Scientist: The target is a homolog of the cell division protein SepF: MTFDYTNSFYNYDQYNNKKFDIVVLKPLKEEEIEYYLMQSLDALRINKAVVFNFEHIDYPLAQRILDSLAGATYALGGDKTCIREKLYFFVPKTVKLQAPNNETPSFF

The starting binder is an antibody Fv: VH: QVQLVESGGGVVRPGRSLRLSCAASGFTFSFSAMNWVRQAPGKGLEWVAYISALGNRKYYRDSVKGRFTISRDDSKNTLYLQMNSLRTEDTAVYYCARVRVDPSEETGELIRRLVWGLGTTVTVSS VL: DIVMTQSPLSLSVTPGEPASISCRSSQSSLNEEINKYLDWYLQKPGHSPQLLIYLVSNRASGVPDRFSGSGSGTEYTLKISRVEAEDVGVYYCMQDADPRRTFGQGTKLEIK

Structure prediction before any mutation:
Amino acid sequence: MTFDYTNSFYNYDQYNNKKFDIVVLKPLKEEEIEYYLMQSLDALRINKAVVFNFEHIDYPLAQRILDSLAGATYALGGDKTCIREKLYFFVPKTVKLQAPNNETPSFF
Amino acid sequence: QVQLVESGGGVVRPGRSLRLSCAASGFTFSFSAMNWVRQAPGKGLEWVAYISALGNRKYYRDSVKGRFTISRDDSKNTLYLQMNSLRTEDTAVYYCARVRVDPSEETGELIRRLVWGLGTTVTVSS
Amino acid sequence: DIVMTQSPLSLSVTPGEPASISCRSSQSSLNEEINKYLDWYLQKPGHSPQLLIYLVSNRASGVPDRFSGSGSGTEYTLKISRVEAEDVGVYYCMQDADPRRTFGQGTKLEIK
Repeated sequence: MTFDYTNSFYNYDQYNNKKFDIVVLKPLKEEEIEYYLMQSLDALRINKAVVFNFEHIDYPLAQRILDSLAGATYALGGDKTCIREKLYFFVPKTVKLQAPNNETPSFF
Repeated sequence: QVQLVESGGGVVRPGRSLRLSCAASGFTFSFSAMNWVRQAPGKGLEWVAYISALGNRKYYRDSVKGRFTISRDDSKNTLYLQMNSLRTEDTAVYYCARVRVDPSEETGELIRRLVWGLGTTVTVSS
Repeated sequence: DIVMTQSPLSLSVTPGEPASISCRSSQSSLNEEINKYLDWYLQKPGHSPQLLIYLVSNRASGVPDRFSGSGSGTEYTLKISRVEAEDVGVYYCMQDADPRRTFGQGTKLEIK
């Protein structure tokens, strides 16, 4: 059996029986926050990744959400990265996260 | 499970004050907007006040502006309504309500709705 | 403030017969925001109000299909195709005009 990079399509199919799901969340109003927080936590607990867009959330509330998600992600063995200002990616423990750590905004 | 338990109601004379409390559990209170709704005896439902999750945005029905103050203490998971200069027209059962958000099954758009507590009775009479 | 006017305010219905409740808004929600919707609530005797219909016409989970909602602009209707004894209570329309919420006066449904 050869490496997957050559023509190991059949072997790769055996490893690909597990789906990788991503949930993308962008709250538009403050009253949606508790719902999206719970959606994020539930997703991470069942090994789905989360993209959380804070674009429409005031900084004090956005920081509170980020702290809560970061703490929960850490406790579950996952990881996070700031893609850009107010846009975060959270991954469960089953995902290795590699991202450039350059010019990340300091307020997150 | 989600619980909203109101307290602090009673019988008072016009012009007096009462403070209502609502103990919340079963959800993340500090991330939830909260409301007070009331129902006078034999009358319909009436929204009274709203407070945002941060507590930085507060809104009132016109008939209670300047007399009522909504507030929250997230460390105690408790919502408050301070009712000053009470009038006989304020006689009602007062409900604590939270905004629950669910996606529409058809469109995926979010629907905001109120979920209520059991209520506490306020009677303002001479 | 938006005013929601319900008609009738009281309704006495023979079991098995249809019922219809109308709700008129003083202001159309179509020109405001996508999140300003009309809902119907049922308050059964001795209970807190429960959501019956959301987004004008969608039944909440567990609501029988004999309940239907319709309407647009300033006029909305709740219909019960065949009234049952368990349907007794007070029906409210509510318009969510973020952040304010306005209820109709309520329609009391009784069994004849």

Where does it sit?

Colleague: On a mostly helical site, with an acidic stretch around E30 to E34 and a neighboring patch including L61, R64 and I65. All structures and binding changes here are computed, not measured. Binder residues carry H: or L: for heavy or light chain, target residues have no prefix, and numbering is sequential along each chain.

Scientist: H:F31 lies against I33, E34, L37, R64, I65 and S68, H:Y50 grazes E31, and H:R112 sits near the like-charged K29. Is combining H:F31->M, H:Y50->N and H:R112->E likely to harm binding?

Colleague: Yes, likely very harmful. No reliable bound arrangement emerges. Losing the well-surrounded aromatic ring is a plausible cause, but no substitution is isolated.

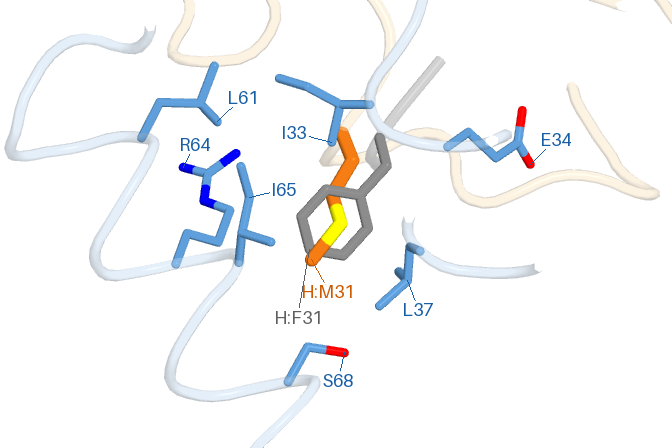
H:F31->M, old side chain gray and new orange, with target residues including L37, R64 and I65 in blue. The close-ups each come from a single predicted structure, whose polar contacts are dashed; the description keeps to bonds found in a majority of the models.

Scientist: H:R57 forms salt bridges with E30 and D58, and H:L110 touches E32, Y35 and Y36. Do H:R57->S, H:L110->I and H:R112->S together weaken or strengthen the grip?

Colleague: Neither, the predicted grip is essentially unchanged. Those bridges disappear and H:I110 keeps only Y35, but new hydrogen bonds, from H:S112 to E32 and H:N35 to E31, may compensate.

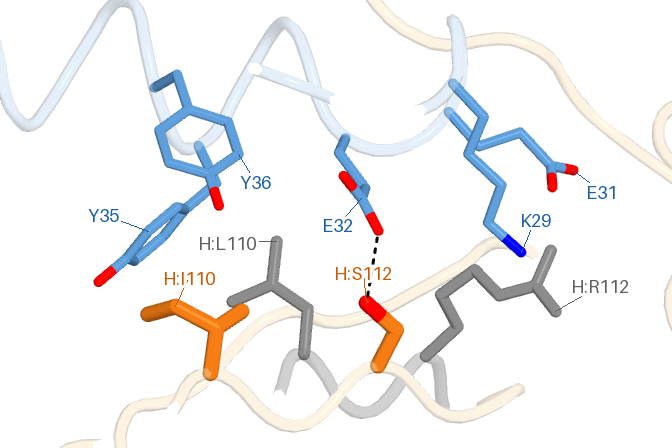
H:L110->I and H:R112->S with target K29, E32, Y35 and Y36.

Scientist: Predict the consequence for engagement of H:R57->A alone, beside E30 and D58.

Colleague: Probably no change. Alanine makes no lasting contact, while H:F27 and H:S32 pick up E34. The salt bridges seem dispensable, perhaps because pairing charges barely repays removing their water.

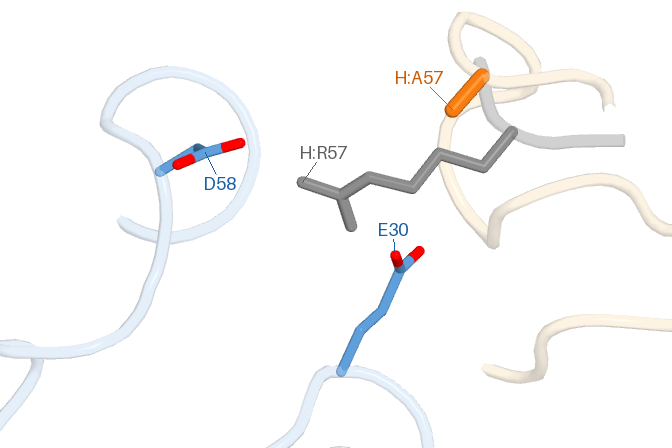
H:R57->A with target E30 and D58.

Scientist: Returning to the ring by L37, the leucine on Y35 and the arginine near K29, do H:F31->I, H:L110->R and H:R112->E cost us anything?

Colleague: Yes, much predicted binding is lost, and the binder cannot be placed with confidence. Both severely weakened variants replace H:F31 and introduce H:E112, so lost packing or repulsion from the acidic stretch could be responsible. H:R110 may also contribute here.

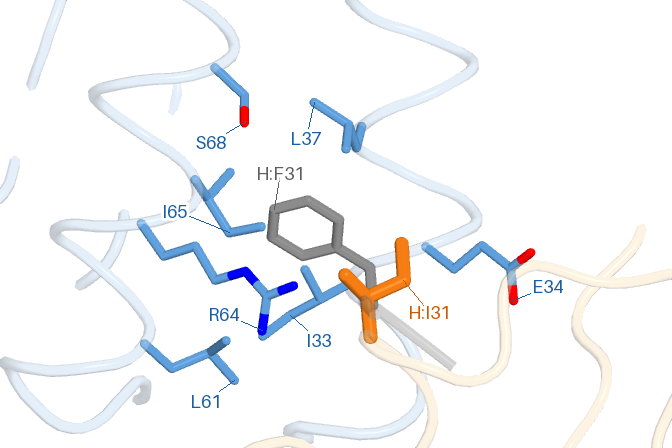
H:F31->I with target I33, L37, R64 and I65.

Scientist: H:R100 has no stable target contact. Is binding enhanced by H:R100->H?

Colleague: No, it is predicted to be essentially unaltered. Histidine finds no partner either, which probably explains the indifference. The starting design remains the current lead.

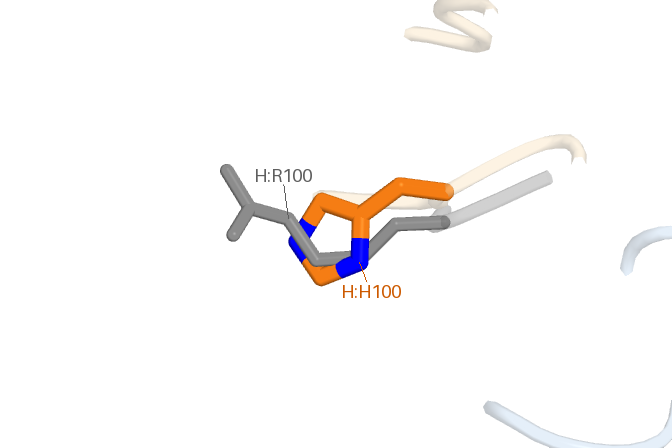
H:R100->H, with no target residue near enough to draw.

Scientist: H:T28 rests against E34 and hydrogen-bonds to it through its backbone, while L:A60 and L:D96 lack steady contacts. Before I order H:T28->N, L:A60->L and L:D96->N together, do they hurt binding?

Colleague: No, they are predicted to help, and this becomes the current lead. H:N28 adds a side-chain hydrogen bond to E34. Neither light-chain position gains a contact, though L:N96 removes a negative charge, which may suit this acidic site. The credit cannot be divided.

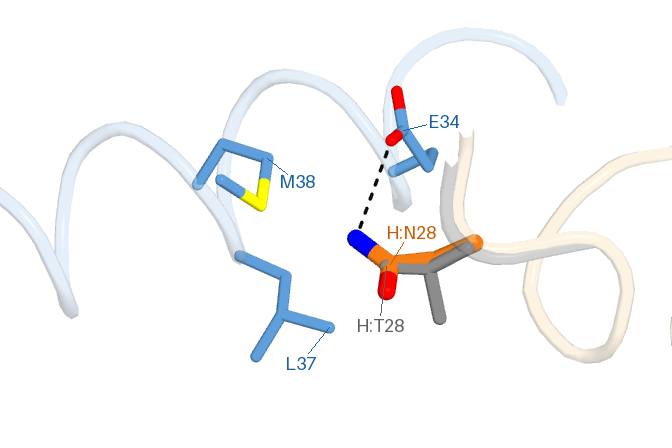
H:T28->N with target E34, L37 and M38.

Scientist: With H:N28 now hydrogen-bonded to E34, is H:N28->P likely to be harmful?

Colleague: No, likely neutral. Proline still touches E34 but cannot donate hydrogen bonds, suggesting that those bonds contribute little.

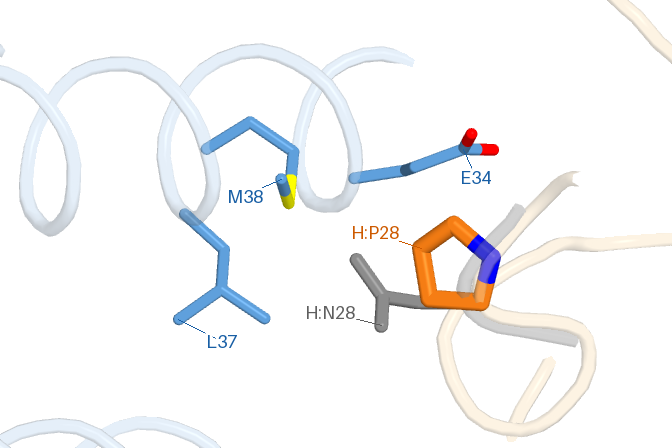
H:N28->P with target E34, L37 and M38.

Scientist: Suppose H:N28->P comes with H:D102->S and H:R113->E, both at positions without stable contacts. Is the grip weaker or stronger?

Colleague: Neither, in the prediction. Proline stays against E34, H:S102 only brushes Y35, and H:E113 has no steady partner. These charge changes are probably too peripheral to matter.

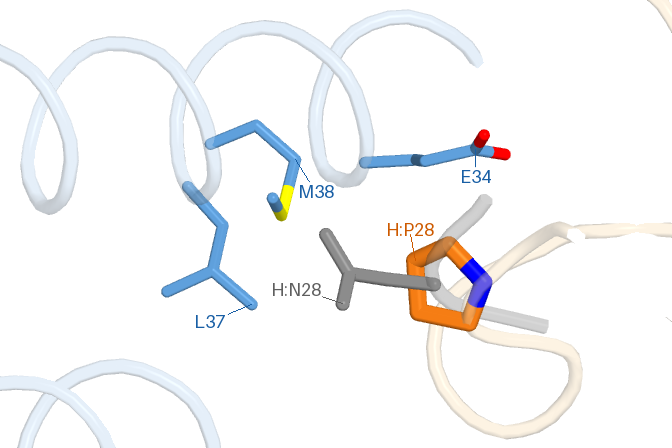
This variant's H:N28->P with target E34, L37 and M38.

Scientist: H:A53 only just reaches E30, L61 and R64. Predict the consequence of H:A53->I for engagement.

Colleague: Probably stronger engagement, making this the current lead. Isoleucine nestles against E30, I33 and L61, and its backbone hydrogen-bonds to E30. The branched hydrophobic side chain appears to fill space that alanine leaves empty.

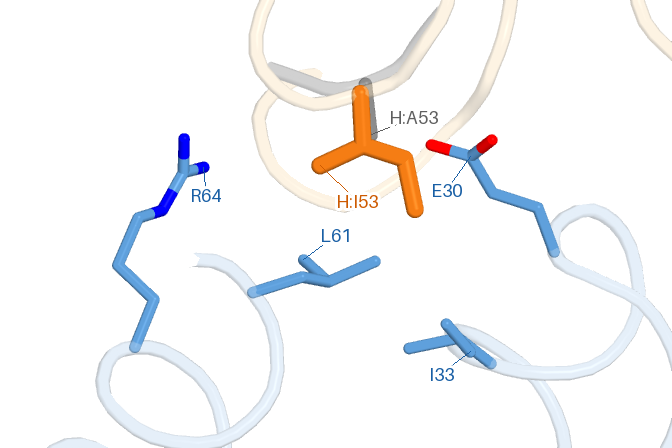
H:A53->I with target E30, I33, L61 and R64.

Scientist: H:V99 leans on E31. Does H:V99->E cost us anything?

Colleague: Yes, predicted binding drops. Glutamate still touches E31, but brings two negative charges together, and the salt bridge from L:R101 to E31 disappears. Repulsion likely outweighs the hydrogen bonds gained elsewhere.

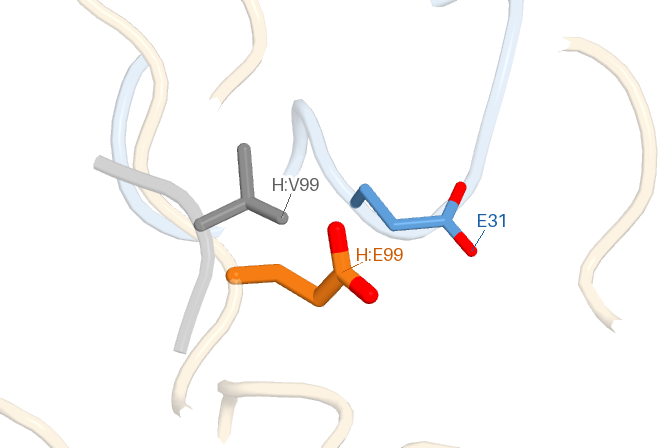
H:V99->E with target E31.

Scientist: H:I53 sits among E30, I33 and L61. Is binding enhanced by H:I53->Y?

Colleague: No, modelled binding is greatly diminished. Tyrosine contacts L61 and R64 and hydrogen-bonds to the L61 backbone, but gives up E30 and I33. H:F31 also loses I65 and S68, and H:S30 loses its bond to R64. The ring seems too bulky for a space that alanine underfills and isoleucine fits.

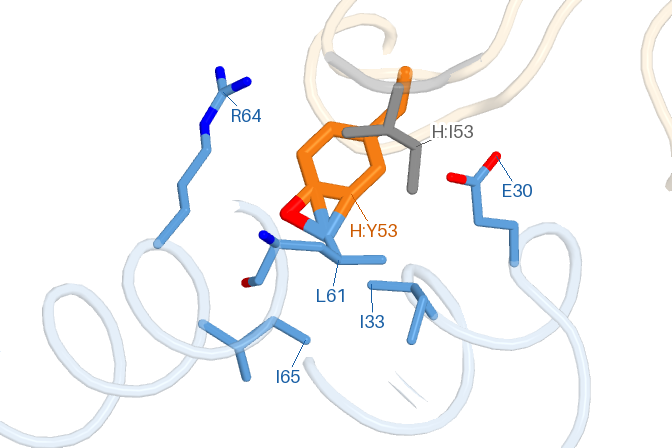
H:I53->Y with target E30, I33, L61, R64 and I65.

Scientist: In the current lead, H:N28 contacts E34, H:V101 touches Y35, and H:R112 lies against K29 while bridging to E31 and E32. Before I order H:N28->Y, H:V101->I and H:R112->N together, do they hurt?

Colleague: No, they are expected to be essentially neutral. Tyrosine extends to L37, M38 and L41, and isoleucine adds E31 and E32. H:N112 hydrogen-bonds to E31 in place of the salt bridges. Gains and losses may cancel, or each may be small.

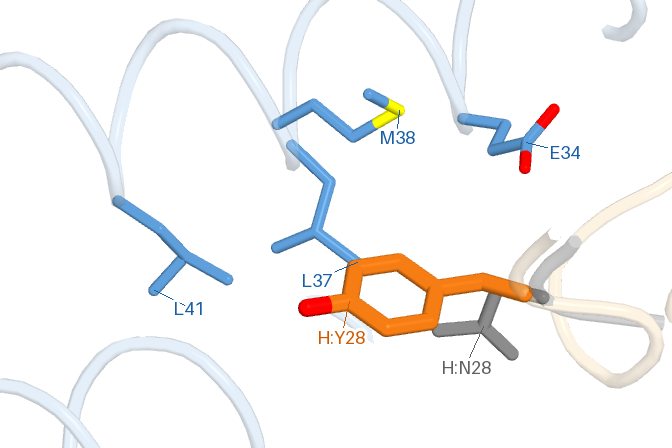
H:N28->Y with target E34, L37, M38 and L41.

Scientist: H:R57 now pairs with E30, and H:D102 has no stable partner. Is H:R57->K with H:D102->T likely to be harmful?

Colleague: No, likely neutral. Lysine pairs with D58 instead, and threonine makes no lasting contact. Trading one acidic partner for another probably changes little at this tolerant position.

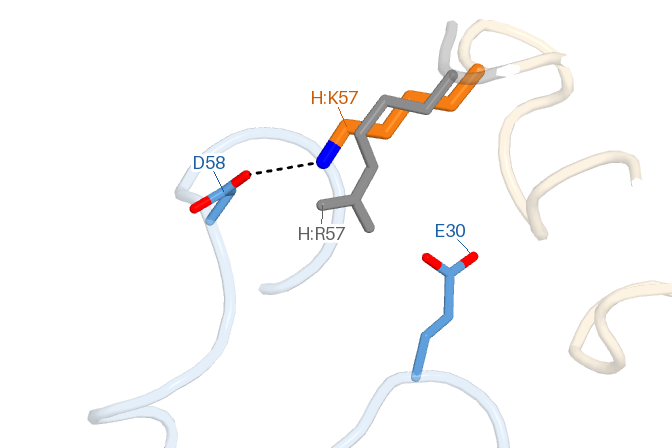
H:R57->K with target E30 and D58.

Scientist: Take H:N28->S beside E34, H:R57->K beside E30, and H:S104->D, where serine has no steady contact. Does that weaken or strengthen the grip?

Colleague: Neither, the computed grip holds. H:S28 keeps the backbone bond to E34, lysine again pairs with D58, and H:D104 finds no partner. Position H:28 apparently accepts very different side chains.

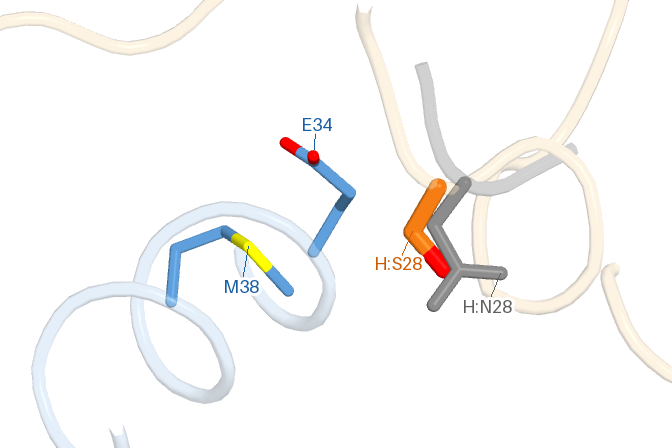
H:N28->S with target E34 and M38.

Scientist: Predict the consequence of H:V101->I alone, where valine rests on Y35.

Colleague: Probably no change in engagement. Isoleucine keeps Y35 and reaches E31 and E32, while H:R112 and L:Y37 lose touch with K29. The extra carbon seems to redistribute contacts without a net benefit.

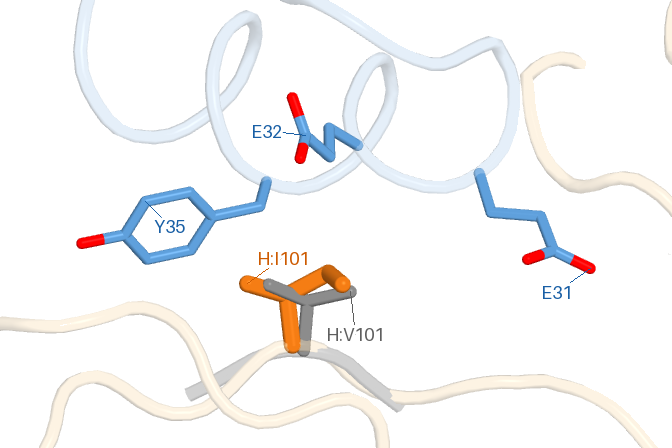
H:V101->I with target E31, E32 and Y35.

Scientist: Neither H:A33 nor H:D102 consistently touches the target. Does H:A33->I with H:D102->T cost us anything?

Colleague: No, it gains predicted binding and becomes the current lead. H:I33 settles against E30 and E31, and L:N96 gains a hydrogen bond to E31. Isoleucine covering the glutamates' carbon stems is a plausible explanation, since H:T102 makes no steady contact and also appears in a neutral variant. Neither substitution is tested alone, however.

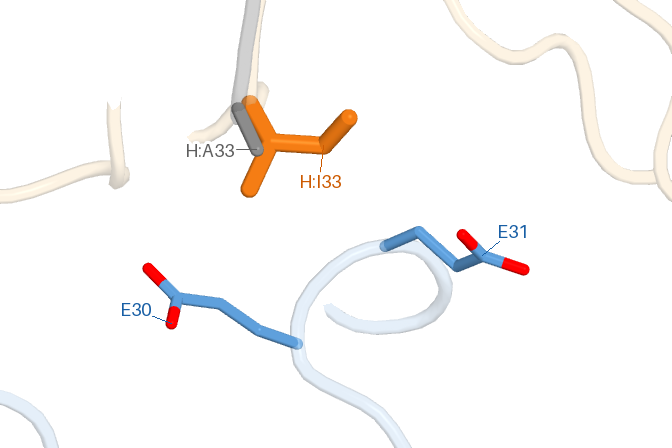
H:A33->I with target E30 and E31.

Scientist: Which design ranks highest overall?

Colleague: The one carrying H:T28->N, H:A33->I, H:A53->I, H:D102->T, L:A60->L and L:D96->N. It has a confidently modelled interface and is predicted to bind far better than the start.

Its sequence is: VH: QVQLVESGGGVVRPGRSLRLSCAASGFNFSFSIMNWVRQAPGKGLEWVAYISILGNRKYYRDSVKGRFTISRDDSKNTLYLQMNSLRTEDTAVYYCARVRVTPSEETGELIRRLVWGLGTTVTVSS VL: DIVMTQSPLSLSVTPGEPASISCRSSQSSLNEEINKYLDWYLQKPGHSPQLLIYLVSNRLSGVPDRFSGSGSGTEYTLKISRVEAEDVGVYYCMQNADPRRTFGQGTKLEIK

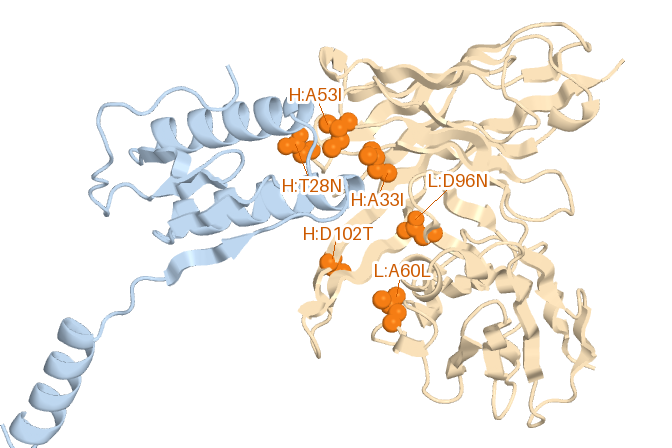
The final complex, with the target pale blue, the binder pale orange, and side chains differing from the start as orange spheres.

Scientist: What does this target want from a binder?

Colleague: The predictions favor well-fitted hydrophobic side chains, even against its acidic stretch. The clearest case is isoleucine at H:53, among E30, I33 and L61. Isoleucine at H:33 and phenylalanine at H:31 also look favorable, though that evidence comes from combined substitutions. An uncharged residue such as valine suits H:99 beside E31, while H:V101, H:P103 and H:L110 cover Y35.

Around that packing, H:R98, H:R112 and L:R101 pair with target glutamates, and H:D74 with R64. Not every polar contact appears necessary, since H:28 and H:57 both tolerate varied replacements.

The predictions disfavor a bulky ring like tyrosine at H:53, a negative charge at H:99, and variants that replace H:F31 while putting glutamate at H:112.